Q: The target is an SMI1 / KNR4 family protein from Eubacteriales: MNESILEILKKMDKETPATKIMIEKVEKEWNISLPCEYKQLILFSNGIEGPIGKANYLSIWPINELIELNQEYAVDEFLPGIKYFGSDGGDMAYGFEFDHDRTTIIEIPFDSINKEEVKKYGESFFEFLIENNK

The starting minibinder is: MSREYVLQLLRLFAELRSAAREAARTGDFERFVERVEELVRRLRKLFREYGVSPRRARRIIARHVRHAIRYAEFLARQ

Folding the sequences together gives this model.
Amino acid sequence: MNESILEILKKMDKETPATKIMIEKVEKEWNISLPCEYKQLILFSNGIEGPIGKANYLSIWPINELIELNQEYAVDEFLPGIKYFGSDGGDMAYGFEFDHDRTTIIEIPFDSINKEEVKKYGESFFEFLIENNK
Amino acid sequence: MSREYVLQLLRLFAELRSAAREAARTGDFERFVERVEELVRRLRKLFREYGVSPRRARRIIARHVRHAIRYAEFLARQ
């Protein structure tokens, strides 16, 4: 991971790194490829949480909780093609939208039952972190 | 799980987040604890009604209560 990302993560709560096997389990279960930059973060810290930027909060969930959390929110049922990976600590979920060969970082209210309120951040997980850190 | 179960679960999760916002706004964390305990009772009732195993119910409750507490603490520091 580059130094600018490591600087963002310094003030946040970290966890023991995930293993490649833990990540591969999720990729196999969902039959998808997770973004490389996201996997770099998870291999550095299996989830991260805390203040980010001027007034934001970020929670990136541990990889071993991801499948169950997505089931709890019924993401596949309401939001086909989306998988949640975290939240802003409040009402907004953060997720990946898988569309053919593209994976987009998205934000959507937890209360949403369709994709009408999806806000797209782009395809770079590290750019999503940089944007949140503003 | 049924659509009705999921919608009720999502509502209870939203109420936990609302309790956190209220606690941060008012500084009344005694009331926050009371609201969380009530919401936990409602979650347990929902889980029993829909046959969610006690082990799974405990995991869901612990995760979402922990989240609500952390969120309340974050908001209180703003």

All structures and binding changes here are computed predictions, not observations.

Were the binder to carry arginine 70 to isoleucine and phenylalanine 74 to tyrosine, how would it fare?

A: Far worse than the start, by prediction. In the binder's third helix, position 70 loses its salt bridge to target Glu49, while Tyr74 keeps target Tyr57 but shifts from Pro51 and Asn56 toward Asp13, Glu49 and Gly50. Either change could be costly.

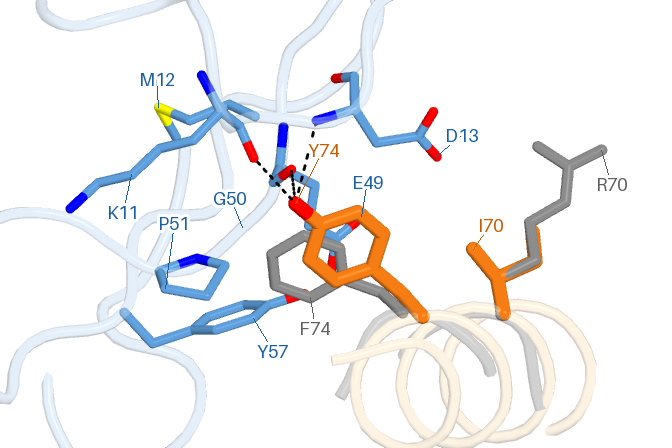
Arginine 70 to isoleucine and phenylalanine 74 to tyrosine near target Glu49 and Tyr57, with the old binder overlaid on the new pose (old side chains gray, new orange, target blue). Dashes in these pictures mark polar contacts in a single prediction; the discussion ignores those that don't recur across predictions.

Q: If serine 2 to asparagine and histidine 67 to glutamine were made, would binding suffer?

A: No, predicted binding improves, and this candidate becomes the running best. Position 2 makes no steady contact either way. Gln67 gives up histidine's packing and backbone hydrogen bond at target Gly89, but binder Arg70 gains a salt bridge to target Asp13 and a hydrogen bond to Tyr57, which may outweigh that loss.

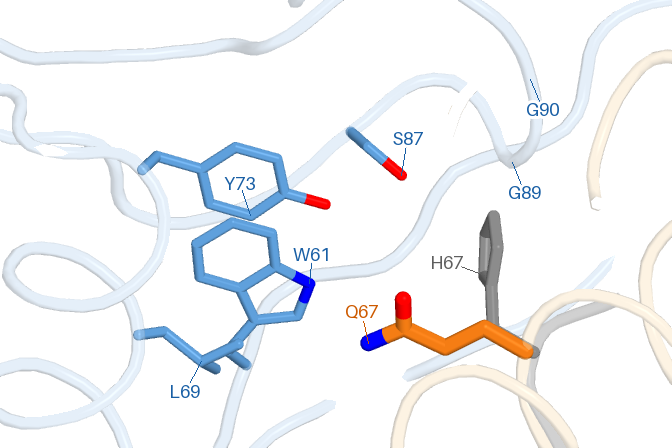
Histidine 67 to glutamine near target Trp61 and Gly89.

Q: With arginine 70 to tyrosine and tyrosine 71 to glutamine, is the binder stronger or weaker than the running best?

A: Much weaker, as modelled. Tyr70 rests against target Glu49 and Tyr57 but cannot form arginine's salt bridges. Gln71 covers only target Gly89, where the ring also covered Gly90. Glycines leave backbone exposed, which probably suits a flat ring.

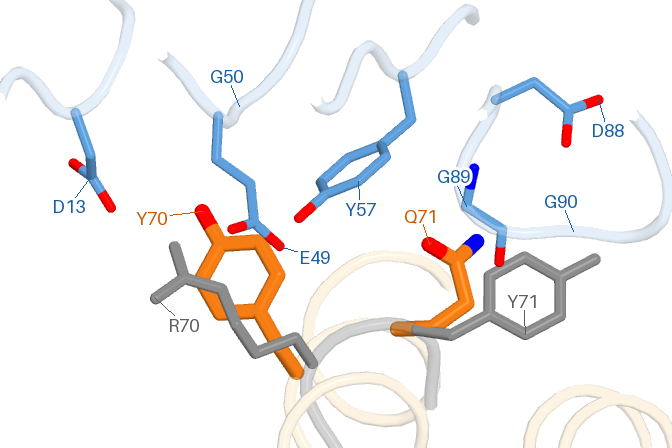
Arginine 70 to tyrosine and tyrosine 71 to glutamine near target Glu49, Tyr57 and Gly89.

Q: In what direction would arginine 17 to lysine and isoleucine 60 to glutamate move binding?

A: Downward, the prediction says. On the first helix, Lys17 still hydrogen-bonds to target Gly90 but loses Asp91, Phe110 and Asp111, suggesting that charge alone cannot replace arginine's broad tip. Glu60 also puts negative charge beside target Glu68 and Glu72.

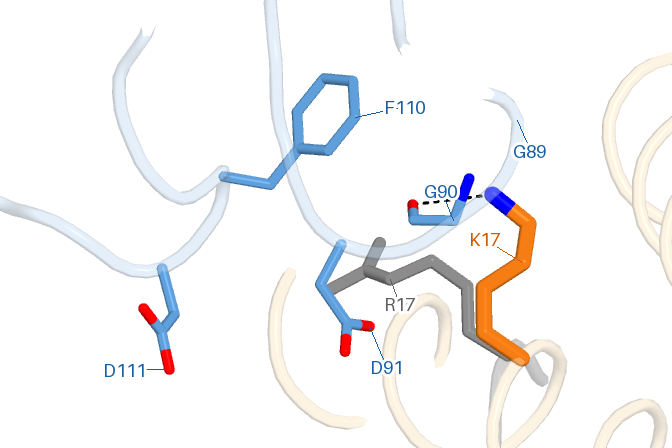
Arginine 17 to lysine near target Gly90, Asp91 and Asp111.

Q: Do arginine 56 to lysine, arginine 59 to aspartate and phenylalanine 74 to arginine weaken or strengthen the association?

A: They are predicted to weaken it. Position 56 had little contact to lose, but Asp59 forfeits the salt bridge to target Glu68. Arg74 hydrogen-bonds to the backbone of target Asp88 while leaving Pro51 and Asn56, apparently a poor trade.

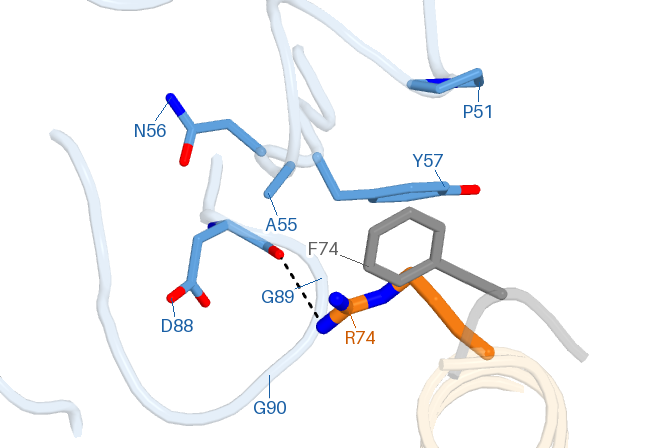
Phenylalanine 74 to arginine near target Pro51, Tyr57 and Asp88.

Q: How would the binder fare with arginine 70 to isoleucine, phenylalanine 74 to methionine and glutamine 78 to leucine?

A: Likely far worse than the running best. Ile70 loses the salt bridges to target Asp13 and Glu49, and Met74 packs only against Tyr57, so hydrophobicity alone seems insufficient. Terminal position 78 loses just a faint contact.

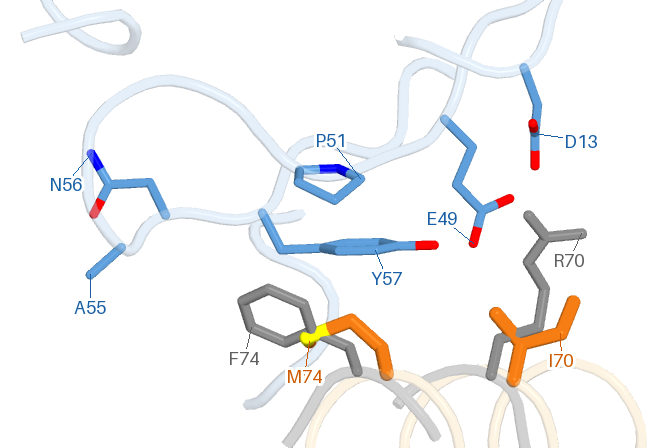
Arginine 70 to isoleucine and phenylalanine 74 to methionine near target Glu49, Pro51 and Tyr57.

Q: Would binding suffer from tyrosine 71 to phenylalanine and phenylalanine 74 to lysine?

A: Yes, predicted binding drops. Phe71 keeps target Gly89 and swaps Gly90 for Tyr57. Lys74 pairs with target Asp13 but abandons the ring's whole patch, and binder Arg17 loses target Asp91. A new salt bridge need not repay lost contacts.

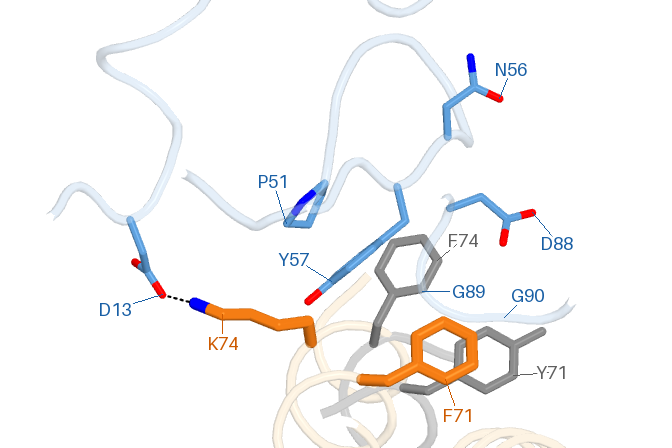
Tyrosine 71 to phenylalanine and phenylalanine 74 to lysine near target Asp13, Tyr57 and Gly89.

Q: Do arginine 17 to phenylalanine, arginine 21 to methionine and phenylalanine 74 to tryptophan make a stronger binder or a weaker one?

A: A far weaker one, by prediction, with no reliable placement on the target, so new contacts are unknown. Both arginines paired with target Asp91, which neutral replacements cannot do.

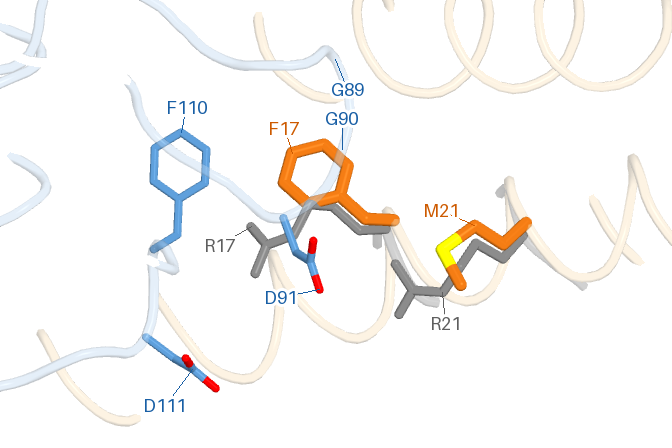
Arginine 17 to phenylalanine and arginine 21 to methionine, with target Gly90, Asp91 and Asp111.

Q: Which way would leucine 7 to glycine and arginine 63 to leucine move binding?

A: Sharply downward, as computed. Leu63 preserves packing against target Leu69 but loses salt bridges to Glu65, Glu68 and Glu72, an acidic cluster suited to arginine. Position 7 had little contact, though glycine may destabilize the first helix.

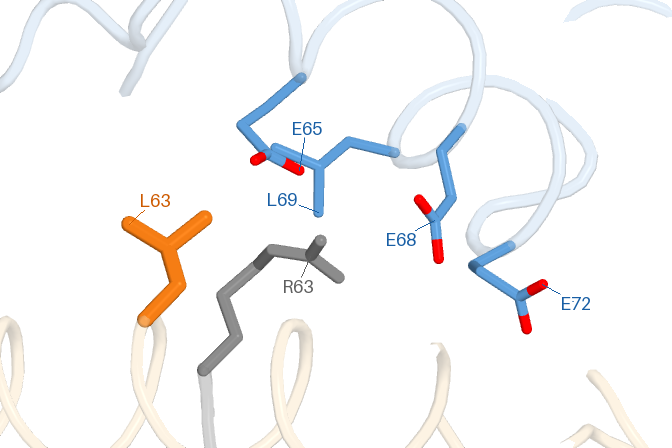
Arginine 63 to leucine near target Glu65, Glu68, Leu69 and Glu72.

Q: Do leucine 9 to asparagine and phenylalanine 74 to serine weaken or strengthen the association?

A: They greatly weaken it in the prediction. Ser74 retains target Tyr57 but seems too small to cover Pro51 and Asn56. Leu9 only grazed target Glu72, though asparagine there could also unsettle the helix.

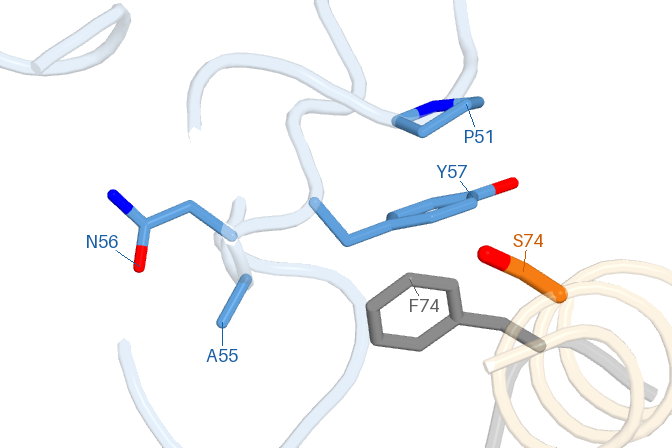
Phenylalanine 74 to serine near target Pro51, Asn56 and Tyr57.

Q: Were the binder to carry leucine 7 to arginine and phenylalanine 13 to leucine, how would it compare?

A: Likely far worse. Arg7 loses only glancing contacts with target Phe78 and Ile113, and Leu13 still packs against target Tyr73, as the ring did. The contacts do not explain so large a drop.

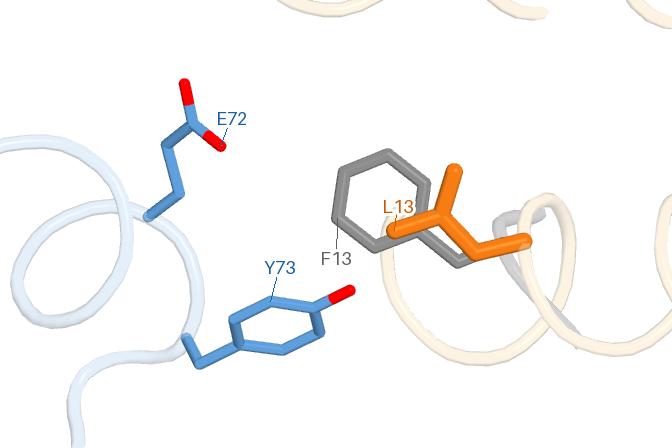
Phenylalanine 13 to leucine near target Glu72 and Tyr73.

Q: If valine 6 to isoleucine, leucine 7 to methionine and arginine 17 to phenylalanine were made, would binding suffer?

A: Yes, it is expected to. Ile6 keeps target Ala74 and Phe78, while Met7 has no steady partner. Phe17 merely rests on target Gly90, without arginine's hydrogen bond or salt bridges, plausibly the main cost.

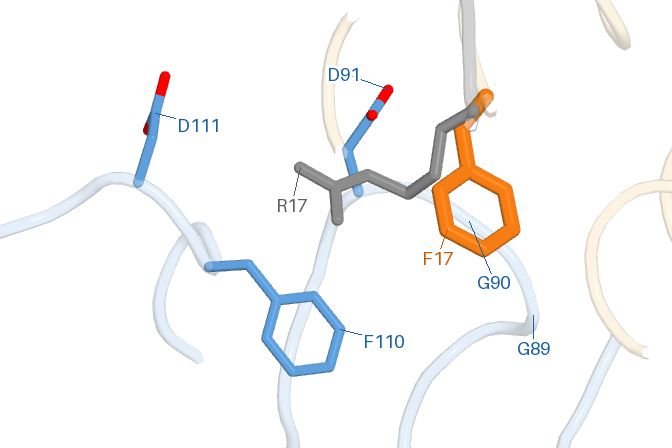
Arginine 17 to phenylalanine near target Gly90, Asp91 and Phe110.

Q: With leucine 10 to isoleucine, arginine 21 to lysine and arginine 42 to glutamate, is the binder stronger or weaker?

A: Stronger, by prediction, and this candidate becomes the running best. Ile10 keeps target Tyr73 and adds Asp111, while binder Leu7 settles against target Phe78. Lys21 preserves the salt bridge to target Asp91, and position 42, on the second helix, makes no steady contact. Closer packing may help, but no replacement can be credited alone.

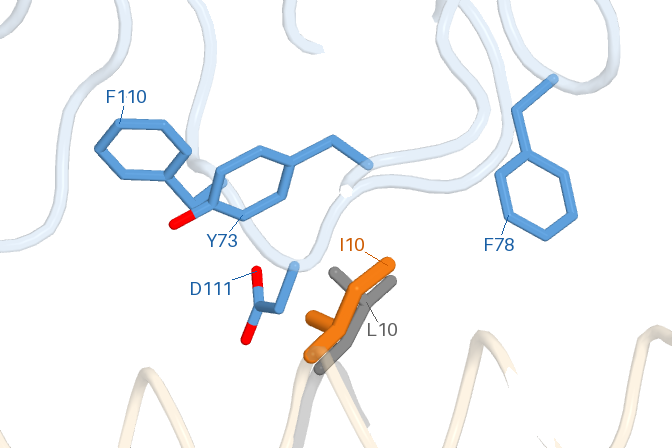
Leucine 10 to isoleucine near target Tyr73 and Asp111.

Q: In what direction would arginine 17 to glutamate and isoleucine 60 to tyrosine move binding?

A: Steeply downward, as modelled. Glu17 puts like charge beside target Asp91, and binder Lys21 loses its salt bridge there too. Tyr60 packs against target Glu68 as well as Glu72, but binder Arg63 loses Glu68. Disrupted charge pairing probably dominates.

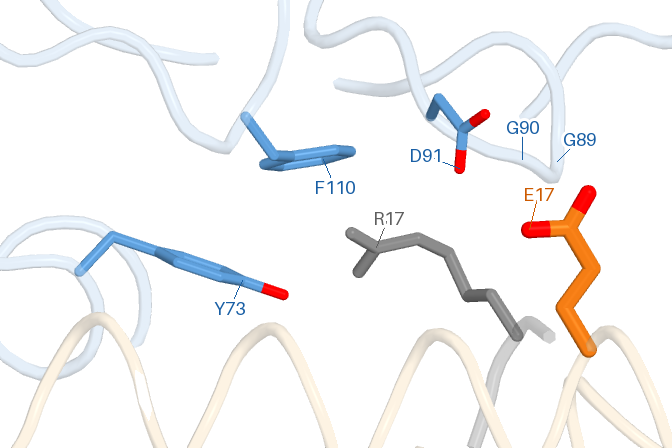
Arginine 17 to glutamate near target Gly90 and Asp91.

Q: Do isoleucine 10 to glycine, arginine 17 to leucine and arginine 63 to tyrosine weaken or strengthen the association?

A: They are predicted to weaken it severely, and the binder's placement is too uncertain to read contacts. The candidate removes a side chain that packed against target Tyr73 and charges that served two acidic patches, so the causes cannot be separated.

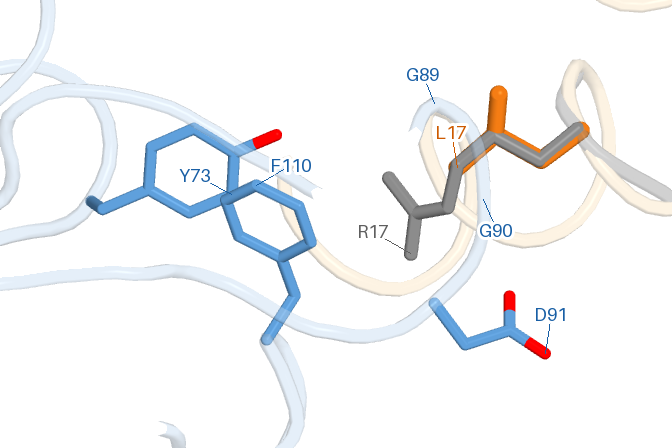
Arginine 17 to leucine near target Gly90 and Asp91, with the candidate overlaid on the earlier design's pose.

Q: How would the binder fare with methionine 1 to leucine, arginine 56 to aspartate and arginine 70 to glutamine?

A: Likely worse than the running best. Leu1 keeps target Glu77 but loses Ala74, and position 56 gives up little. Gln70 is polar but uncharged, and its lost salt bridges to target Asp13 and Glu49 probably matter most.

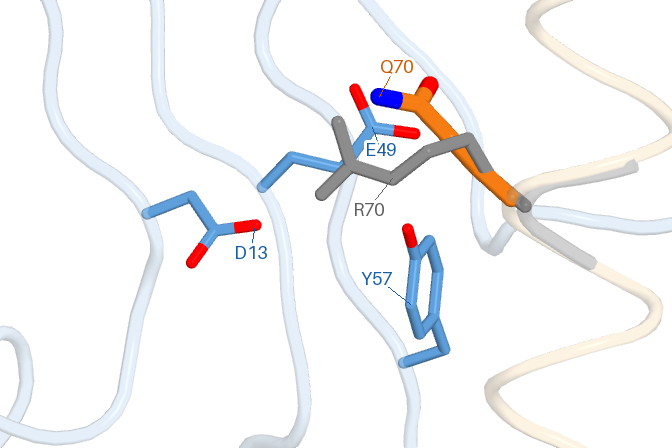
Arginine 70 to glutamine near target Asp13, Glu49 and Tyr57.

Q: Which design is best overall?

A: The one combining Asn2, Ile10, Lys21, Glu42 and Gln67. It has a confidently modelled interface and is predicted to bind far better than the start: MNREYVLQLIRLFAELRSAAKEAARTGDFERFVERVEELVRELRKLFREYGVSPRRARRIIARHVRQAIRYAEFLARQ

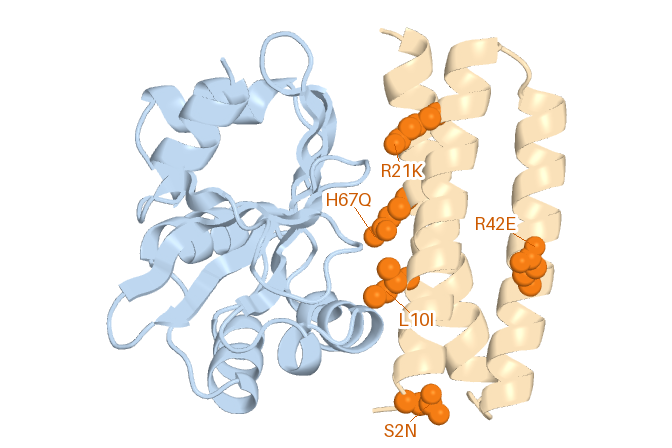
The whole final complex, target pale blue and binder pale orange, with side chains that differ from the start as orange spheres.

Q: What does this target want from a binder?

A: The predictions favor positive charge at three acidic patches: binder Arg17 and Lys21 at target Asp91, binder Arg59 and Arg63 at the target's Glu65, Glu68 and Glu72 cluster, and binder Arg70 at target Asp13 and Glu49. Lysine serves at 21 but appears inadequate at 17.

They also favor rings, with binder Phe74 on target Pro51, Asn56 and Tyr57, and binder Tyr71 over target Gly89 and Gly90. The first helix's hydrophobic Val6, Leu7, Ile10 and Phe13 cover target Tyr73, Ala74 and Phe78, while binder Ile60 and His64 meet target Glu72.

They disfavor neutralizing arginines 17, 63 and 70, placing acids opposite the target's acids, and every tested replacement of Phe74. Since replacements always come in groups, these single-position preferences remain inferences.